Designing a minibinder for bacterial ribosomal protein bL17

This site on bL17, a protein of the bacterial large ribosomal subunit, sets positively charged arginine and lysine side chains beside helical leucines and a threonine-rich strand. A binder has to cover the nonpolar surface while compensating the nearby polar groups for the water they lose. All structures and binding effects described here are predictions from computer-built interfaces, with nothing measured.

Target sequence: MKHRQKIRKFGRRRNQRQALLKNLAAHLILKERITTTEEKAKEIRPFVEKLITKGKSAMTSREQSASGQDGSPPKADASPERASKGNGLAAVRYLTKYLPVKARQKLISQISPRYQKRNGGYARIIKLGPRRTDGAKMAIIELVE

Starting binder, 63 residues: HPSPLDRWYSLSNAVMAGKVENLEEAREELRELAKEAIREGLADDDDKEDMIIVLDIVDEKSQ

Structure prediction before any mutation:
């Protein structure tokens, strides 16, 4: 019986849960360290890492040319309209879809720049074990320094 | 008519997005909606996990 009920509810419940997941990811971006359940941390981690990668693409094109073969420097004083074309614009659209303004701004201006020379591994999970009140397996998810 | 569980998710997502002016009233309403959803058998284990997470975050913001 449980499976039949889940089938009928999954469409709406999935949308509500996805909204919560997006809000949790924004919360992590703003706080850089949050406590949540182990299962939620495992769900948030790949999503936030994707957001950070998109944030790197949304920056000036200097880091998109990390190998340096082009030598095309995005001037440090470049205006927002001089953000890298193509991938950068698509990255901004993606981040706008998933993050509120404050979290998006912090991600692009503060967080993603930290990881210019790093490819992946931007968040880690620290397991805290079951908490006493309800036995929930808790974890910390935090951005790596 | 939205169920208590639907109302719980709508309010919790509004709180998480910073769209709620009175956080203490929202906290009290979230607690009541969660109890009602559980009492009516509407919340499964995944929903109860979400309730734990949101309540902890709201308690942090209230401090």
């Amino acid at each position: 019986m449980k499976h039949r009920q889940k089938i009928r509810k999954f469409g709406r419940r999935r949308n509500q849960r996805q909204a919560l997941l997006k809000n949790l990811a924004a919360h992590l971006i703003l706080k850089e360290r949050i406590t949540t359940t182990e299962e939620k941390a495992k769900e948030i981690r790949p999503f936030v890492e994707k957001l950070i990668t998109k944030g790197k693409s949304a920056m000036t094109s200097r880091e998109q040319s990390a190998s340096g073969q082009d030598g095309s420097p995005p001037k440090a004083d470049a205006s927002p309209e001089r953000a890298s074309k193509g991938n950068g614009l698509a990255a901004v659209r993606y981040l706008t879809k998933y993050l509120p303004v404050k979290a998006r701004q912090k991600l692009i201006s503060q967080i993603s720049p930290r990881y210019q020379k790093r490819n992946g591994g931007y968040a880690r999970i620290i397991k805290l074990g079951p908490r006493r009140t309800d036995g929930a397996k808790m974890a910390i998810i935090e951005l790596v320094e | 008519h939205p169920s208590p569980l639907d109302r719980w998710y709508s309010l919790s997502n509004a709180v998480m997005a910073g769209k709620v002016e009175n956080l203490e009233e929202a906290r009290e309403e979230l607690r009541e909606l969660a109890k009602e959803a559980i009492r009516e058998g509407l919340a499964d284990d995944d929903d109860k996990e979400d309730m734990i997470i949101v309540l902890d975050i709201v308690d942090e913001k209230s401090q």

At the start, binder helix 1 lies along the target helix that carries Gln16, Leu20 and Asn23. Binder helix 3 and the loop before it reach from target Arg13 and Arg17, past Leu20 and Lys40, to His27 and Arg131. Each round makes replacements in the best binder so far, called the template, and is judged against it.

1. Ala17Ser adds a hydroxyl to a helix 1 residue that only grazes target Asn23. Predicted binding is essentially unchanged, and the template stays. Serine is just as marginal a neighbor of Asn23, although binder Met16 gains contact with target His27. The position probably lies too near the rim for so small a change to matter.

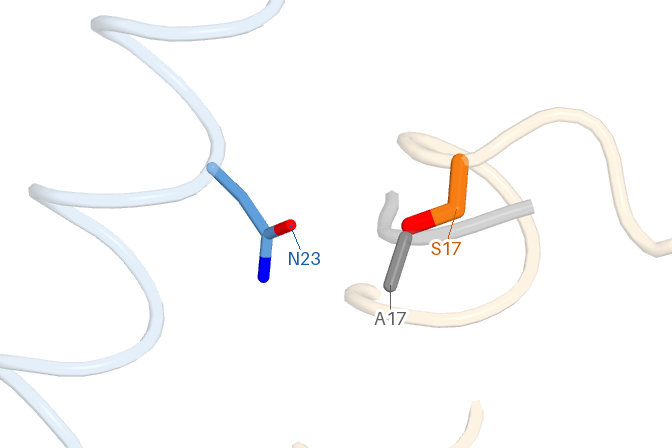
Ala17Ser beside target Asn23, with the old side chain gray, the new one orange and the target blue. Only one of the repeated predictions is pictured each time, with dashes for its possible hydrogen bonds; only those that persist from model to model count as bonds in the text.

2. Asp50Lys reverses the charge of a helix 3 residue that rests on target Leu20 and forms a salt bridge with Lys40. The modelled interaction gets weaker, so Asp50 remains. The lysine cannot be placed reliably, but trading attraction to target Lys40 for repulsion is a likely cost.

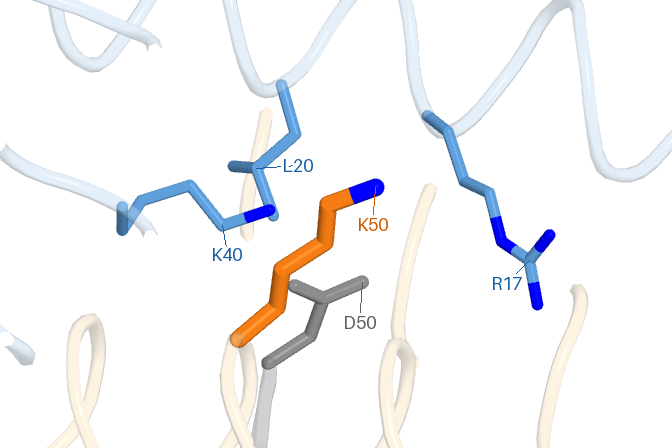
Asp50Lys with target Arg17, Leu20 and Lys40.

3. Tyr9Asp and Asp44Glu come together. In helix 1, Tyr9 lies against target Gln16 and Arg17, while loop residue Asp44 pairs with target Arg13 and Arg17. The combination is disfavored by the calculation and dropped. Neither new side chain has a dependable position. Lost aromatic surface could be responsible, as could the longer acid's geometry.

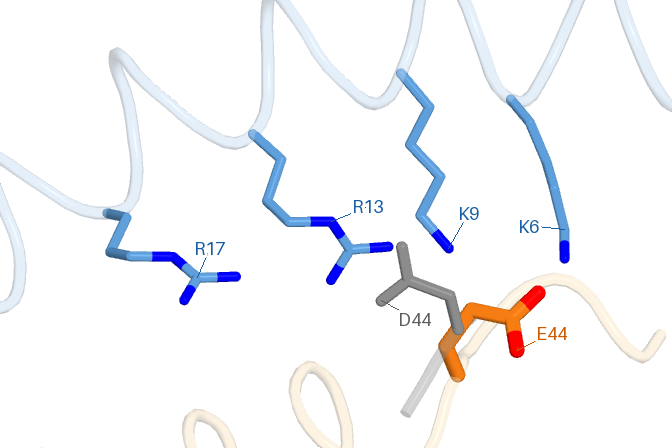
Asp44Glu with target Lys6, Lys9, Arg13 and Arg17.

4. Glu49Asp shortens a helix 3 acid that touches target Thr37 and hydrogen-bonds to it. Predicted binding is greatly improved, and this variant becomes the template. Asp49 still touches Thr37, without the hydrogen bond. Binder Trp8 and Asn13 gain contact with target Leu20, and the bond from binder Asp6 to target Gln16 now involves backbone. The shorter acid may let the whole binder seat better.

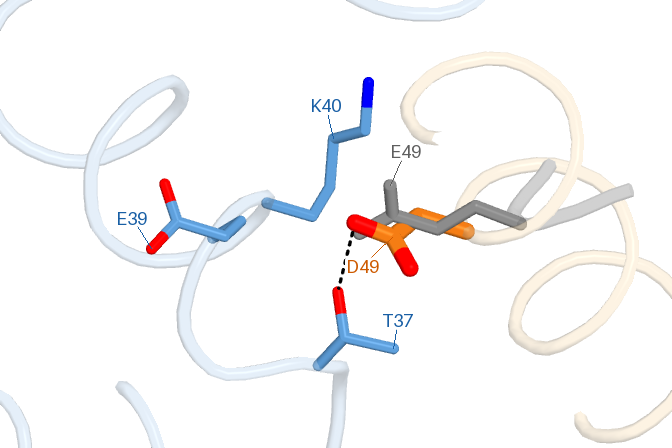
Glu49Asp with target Thr37, Glu39 and Lys40.

5. Asp49Glu and Ile52Glu alter helix 3 where both old residues meet target Thr37, with Ile52 also reaching target Met138. The pair is predicted to destabilize the complex severely and is not kept. Both glutamates are uncertainly placed. Putting charge on a packing surface is plausibly costly, but undoing round 4 could also account for the loss.

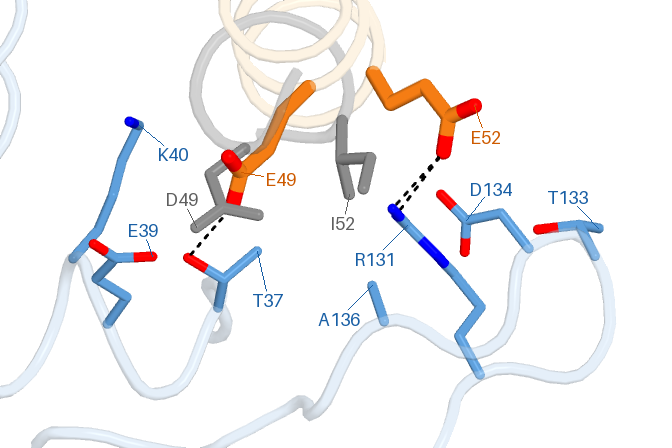
Ile52Glu and Asp49Glu with target Thr37, Glu39, Lys40, Arg131 and Asp134.

6. Asp49Glu is now paired with Asp50Leu. In the template, Asp49 touches target Thr37, and Asp50 engages target Leu20 and Lys40. Predicted binding is reduced, so both aspartates stay. Glu49 takes over the salt bridge to Lys40, Leu50 lies against target Arg17, Leu20 and Lys40, and helix 1 gains contacts. These gains do not explain the result, though together with round 2 it hints that position 50 prefers an acid.

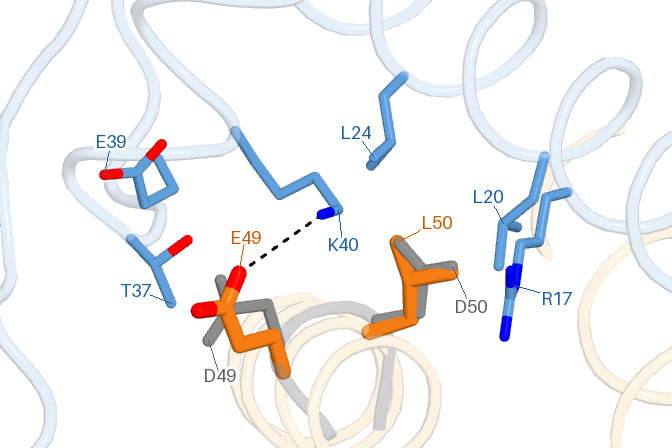
Asp50Leu and Asp49Glu with target Arg17, Leu20, Thr37 and Lys40.

7. Asp47Asn neutralizes a helix 3 residue that forms a salt bridge with target Arg17. The replacement is predicted to diminish binding and is set aside. Asparagine only brushes target Arg13 and Arg17, and binder Asp44 also loses its bridge to Arg17. Because the amide is about the size of the acid, charge is probably what matters here.

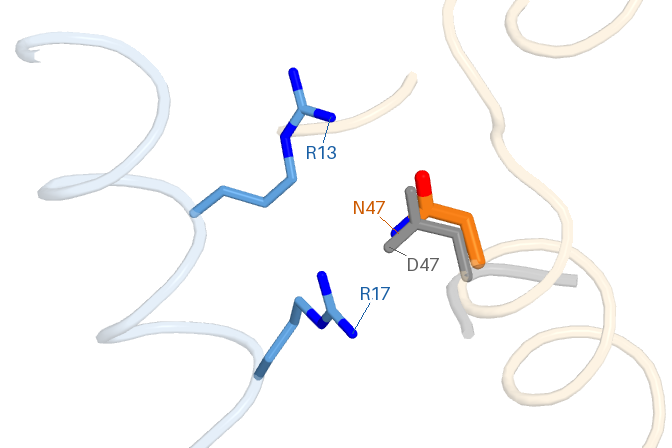
Asp47Asn with target Arg13 and Arg17.

8. Asp6Ile changes a helix 1 residue with a backbone hydrogen bond to target Gln16, while Asp47Lys changes a partner of target Arg17. The modelled interaction gets much weaker, and the template stands. Ile6 retains the backbone bond, but Lys47 finds no lasting contact. Binder Asp44, Asn13 and Ile52 lose their links to target Arg17, Leu20 and Met138, respectively. Repulsion at position 47 would fit round 7, although Ile6 may contribute.

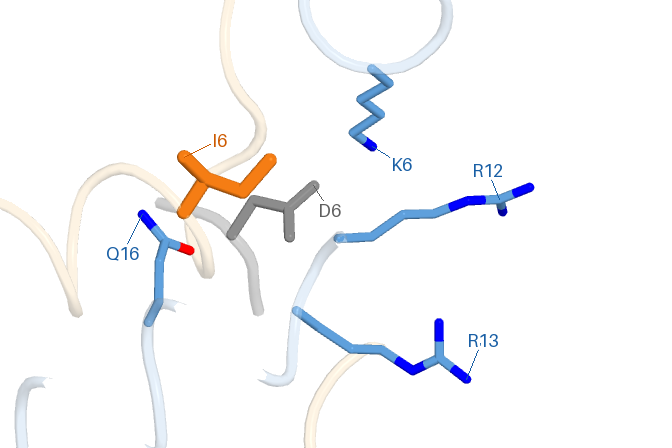
Asp6Ile with target Lys6, Arg12, Arg13 and Gln16.

9. Lys35Glu and Asp56Thr replace a helix 2 lysine with no persistent target contact and a helix 3 aspartate paired with target Arg131. Together they are predicted to stabilize the complex, and both enter the template. Glu35 likewise lacks a partner, while Thr56 gives up the salt bridge and settles against target Thr35. The benefit could come from that packing, from Glu35's distant attraction to a basic target, or both.

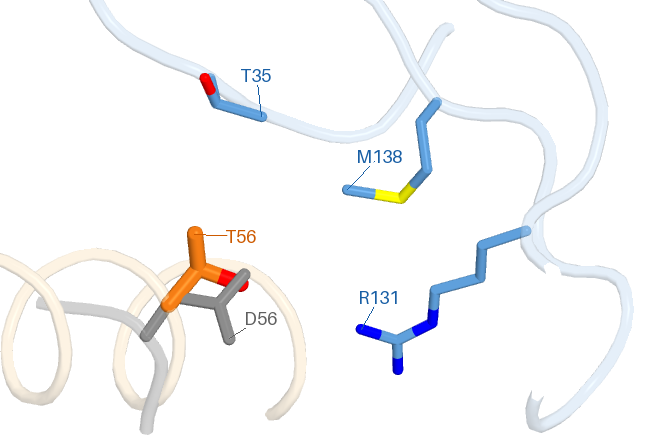
Asp56Thr with target Thr35, Arg131 and Met138.

10. Ile52Lys puts a charge where isoleucine nestles against target Thr37, Arg131 and Met138. The calculation strongly disfavors it, so Ile52 stays. Lysine contacts target Asp134 instead. Some contacts appear elsewhere, but binder Trp8 and Tyr9 leave target Leu20. A branched hydrocarbon probably fills this patch better than a flexible cation next to target Arg131.

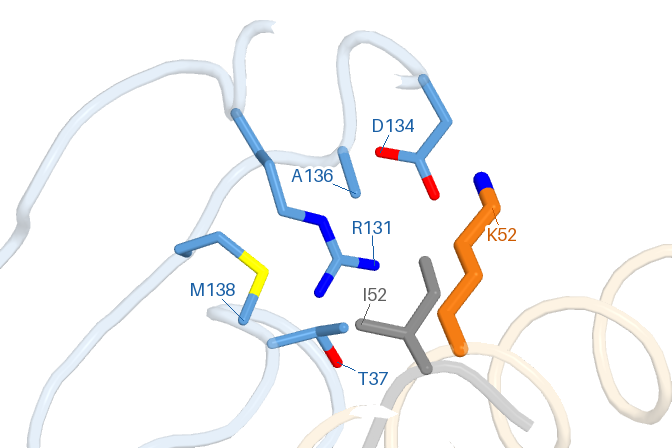
Ile52Lys with target Thr37, Arg131, Asp134, Ala136 and Met138.

11. Ile57Thr puts a smaller, polar residue where helix 3 leans on target His27. Predicted binding is sharply reduced, and the template is retained. Threonine still reaches His27, but binder Trp8 and Tyr9 lose target Leu20, while binder Asp44 and Ile53 gain contacts. Touching the histidine ring may be insufficient without isoleucine's larger nonpolar surface.

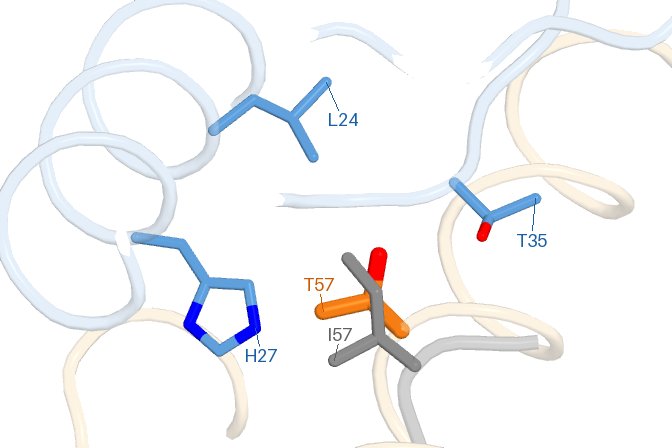
Ile57Thr with target Leu24, His27 and Thr35.

12. Ser12Trp and Met16Leu both fall in helix 1. Ser12 has no regular partner, whereas Met16 spans target Asn23, Leu24 and His27. The pair is predicted to diminish binding greatly and is discarded. Neither new side chain is placed with confidence, so contacts offer no explanation. Crowding by tryptophan and leucine's shorter reach are both possibilities.

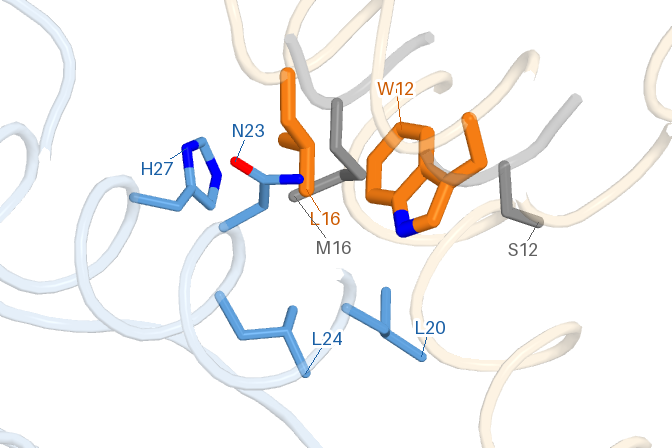
Met16Leu and Ser12Trp with target Leu20, Asn23, Leu24 and His27.

13. Asp49Glu, this time alone, lengthens the acid resting on target Thr37. The modelled interaction weakens, and Asp49 is kept. Glutamate hydrogen-bonds to target Thr37 and the Lys40 backbone, but approaches the like charge of target Glu39. Despite gains elsewhere, binder Trp8 and Tyr9 lose target Leu20. Repulsion and poorer seating may outweigh the added bonds, consistent with round 4.

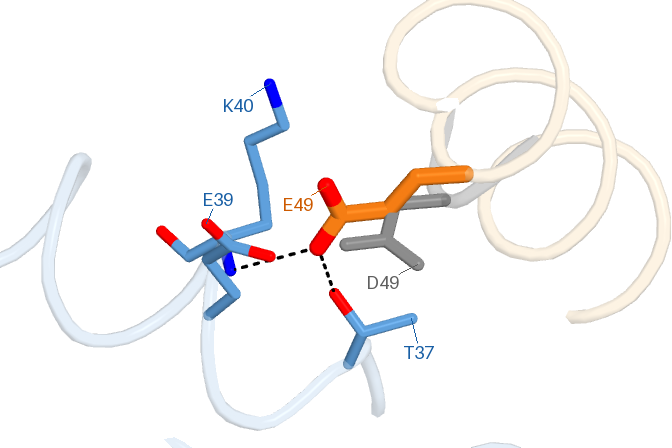
Asp49Glu with target Thr37, Glu39 and Lys40.

14. Ile53Thr puts a smaller, polar residue where helix 3 meets target Leu24, Thr36 and Lys40. It is predicted to boost binding greatly and joins the template. Threonine lets go of Lys40, keeps the other contacts and adds a hydrogen bond to target Thr36. Its branched shape probably preserves packing while its hydroxyl finds a partner, something not seen for Thr57 in round 11.

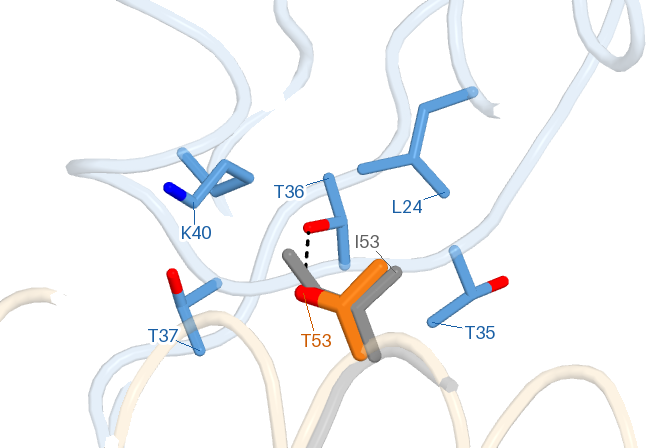
Ile53Thr with target Leu24, Thr35, Thr36, Thr37 and Lys40.

15. Asp46Leu removes a helix 3 acid that only skims target Arg17 and Lys40. The change is predicted to destabilize the complex, so Asp46 remains. Leucine lies against Arg17 and binder Thr53 gains contacts, but binder Asp6 loses its backbone bond to target Gln16. An acid may help near these positive groups even without a direct salt bridge.

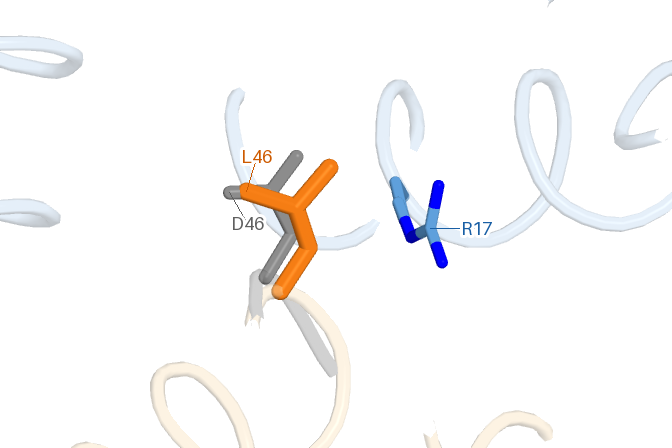
Asp46Leu with target Arg17.

16. Ile57Ser shrinks the side chain resting against target His27. The modelled interaction becomes far weaker, and Ile57 stays. Serine scarcely reaches the ring. Taken with the threonine variant, this suggests that the position needs nonpolar bulk.

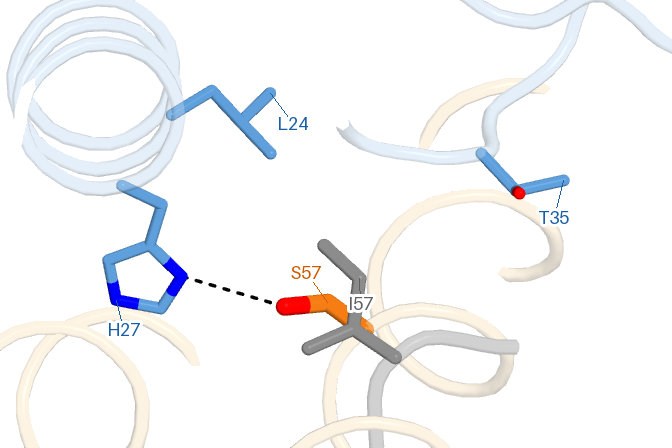
Ile57Ser with target Leu24, His27 and Thr35.

The best design overall is the template from round 14, carrying Lys35Glu, Glu49Asp, Ile53Thr and Asp56Thr. Its interface is modelled with confidence, and its predicted binding is greatly improved over the start.

Final binder: HPSPLDRWYSLSNAVMAGKVENLEEAREELRELAEEAIREGLADDDDKDDMITVLTIVDEKSQ

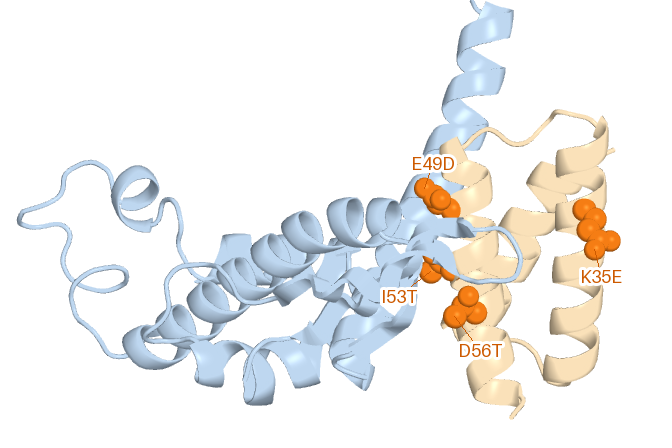
The final complex, with the target pale blue, the binder pale orange and side chains that differ from the start as orange spheres.

The predictions favor acids facing this target's basic helices: binder Asp44 and Asp47 at target Arg17, binder Asp50 at target Lys40, and Asp46 nearby on helix 3. In the best model, binder Trp8, Tyr9, Asn13 and Val54 surround target Leu20, and binder Met16 covers target Asn23 and His27, though none of these is tested alone.

Along helix 3, the calculations prefer a short acid at 49, nonpolar bulk at 52 and 57, and a threonine at 53 that both packs and hydrogen-bonds. Thr56 is supported only in combination with Glu35. They argue against neutralizing or reversing the acidic cluster, lengthening Asp49, or putting polar residues at 52 and 57, even when a replacement brings new contacts.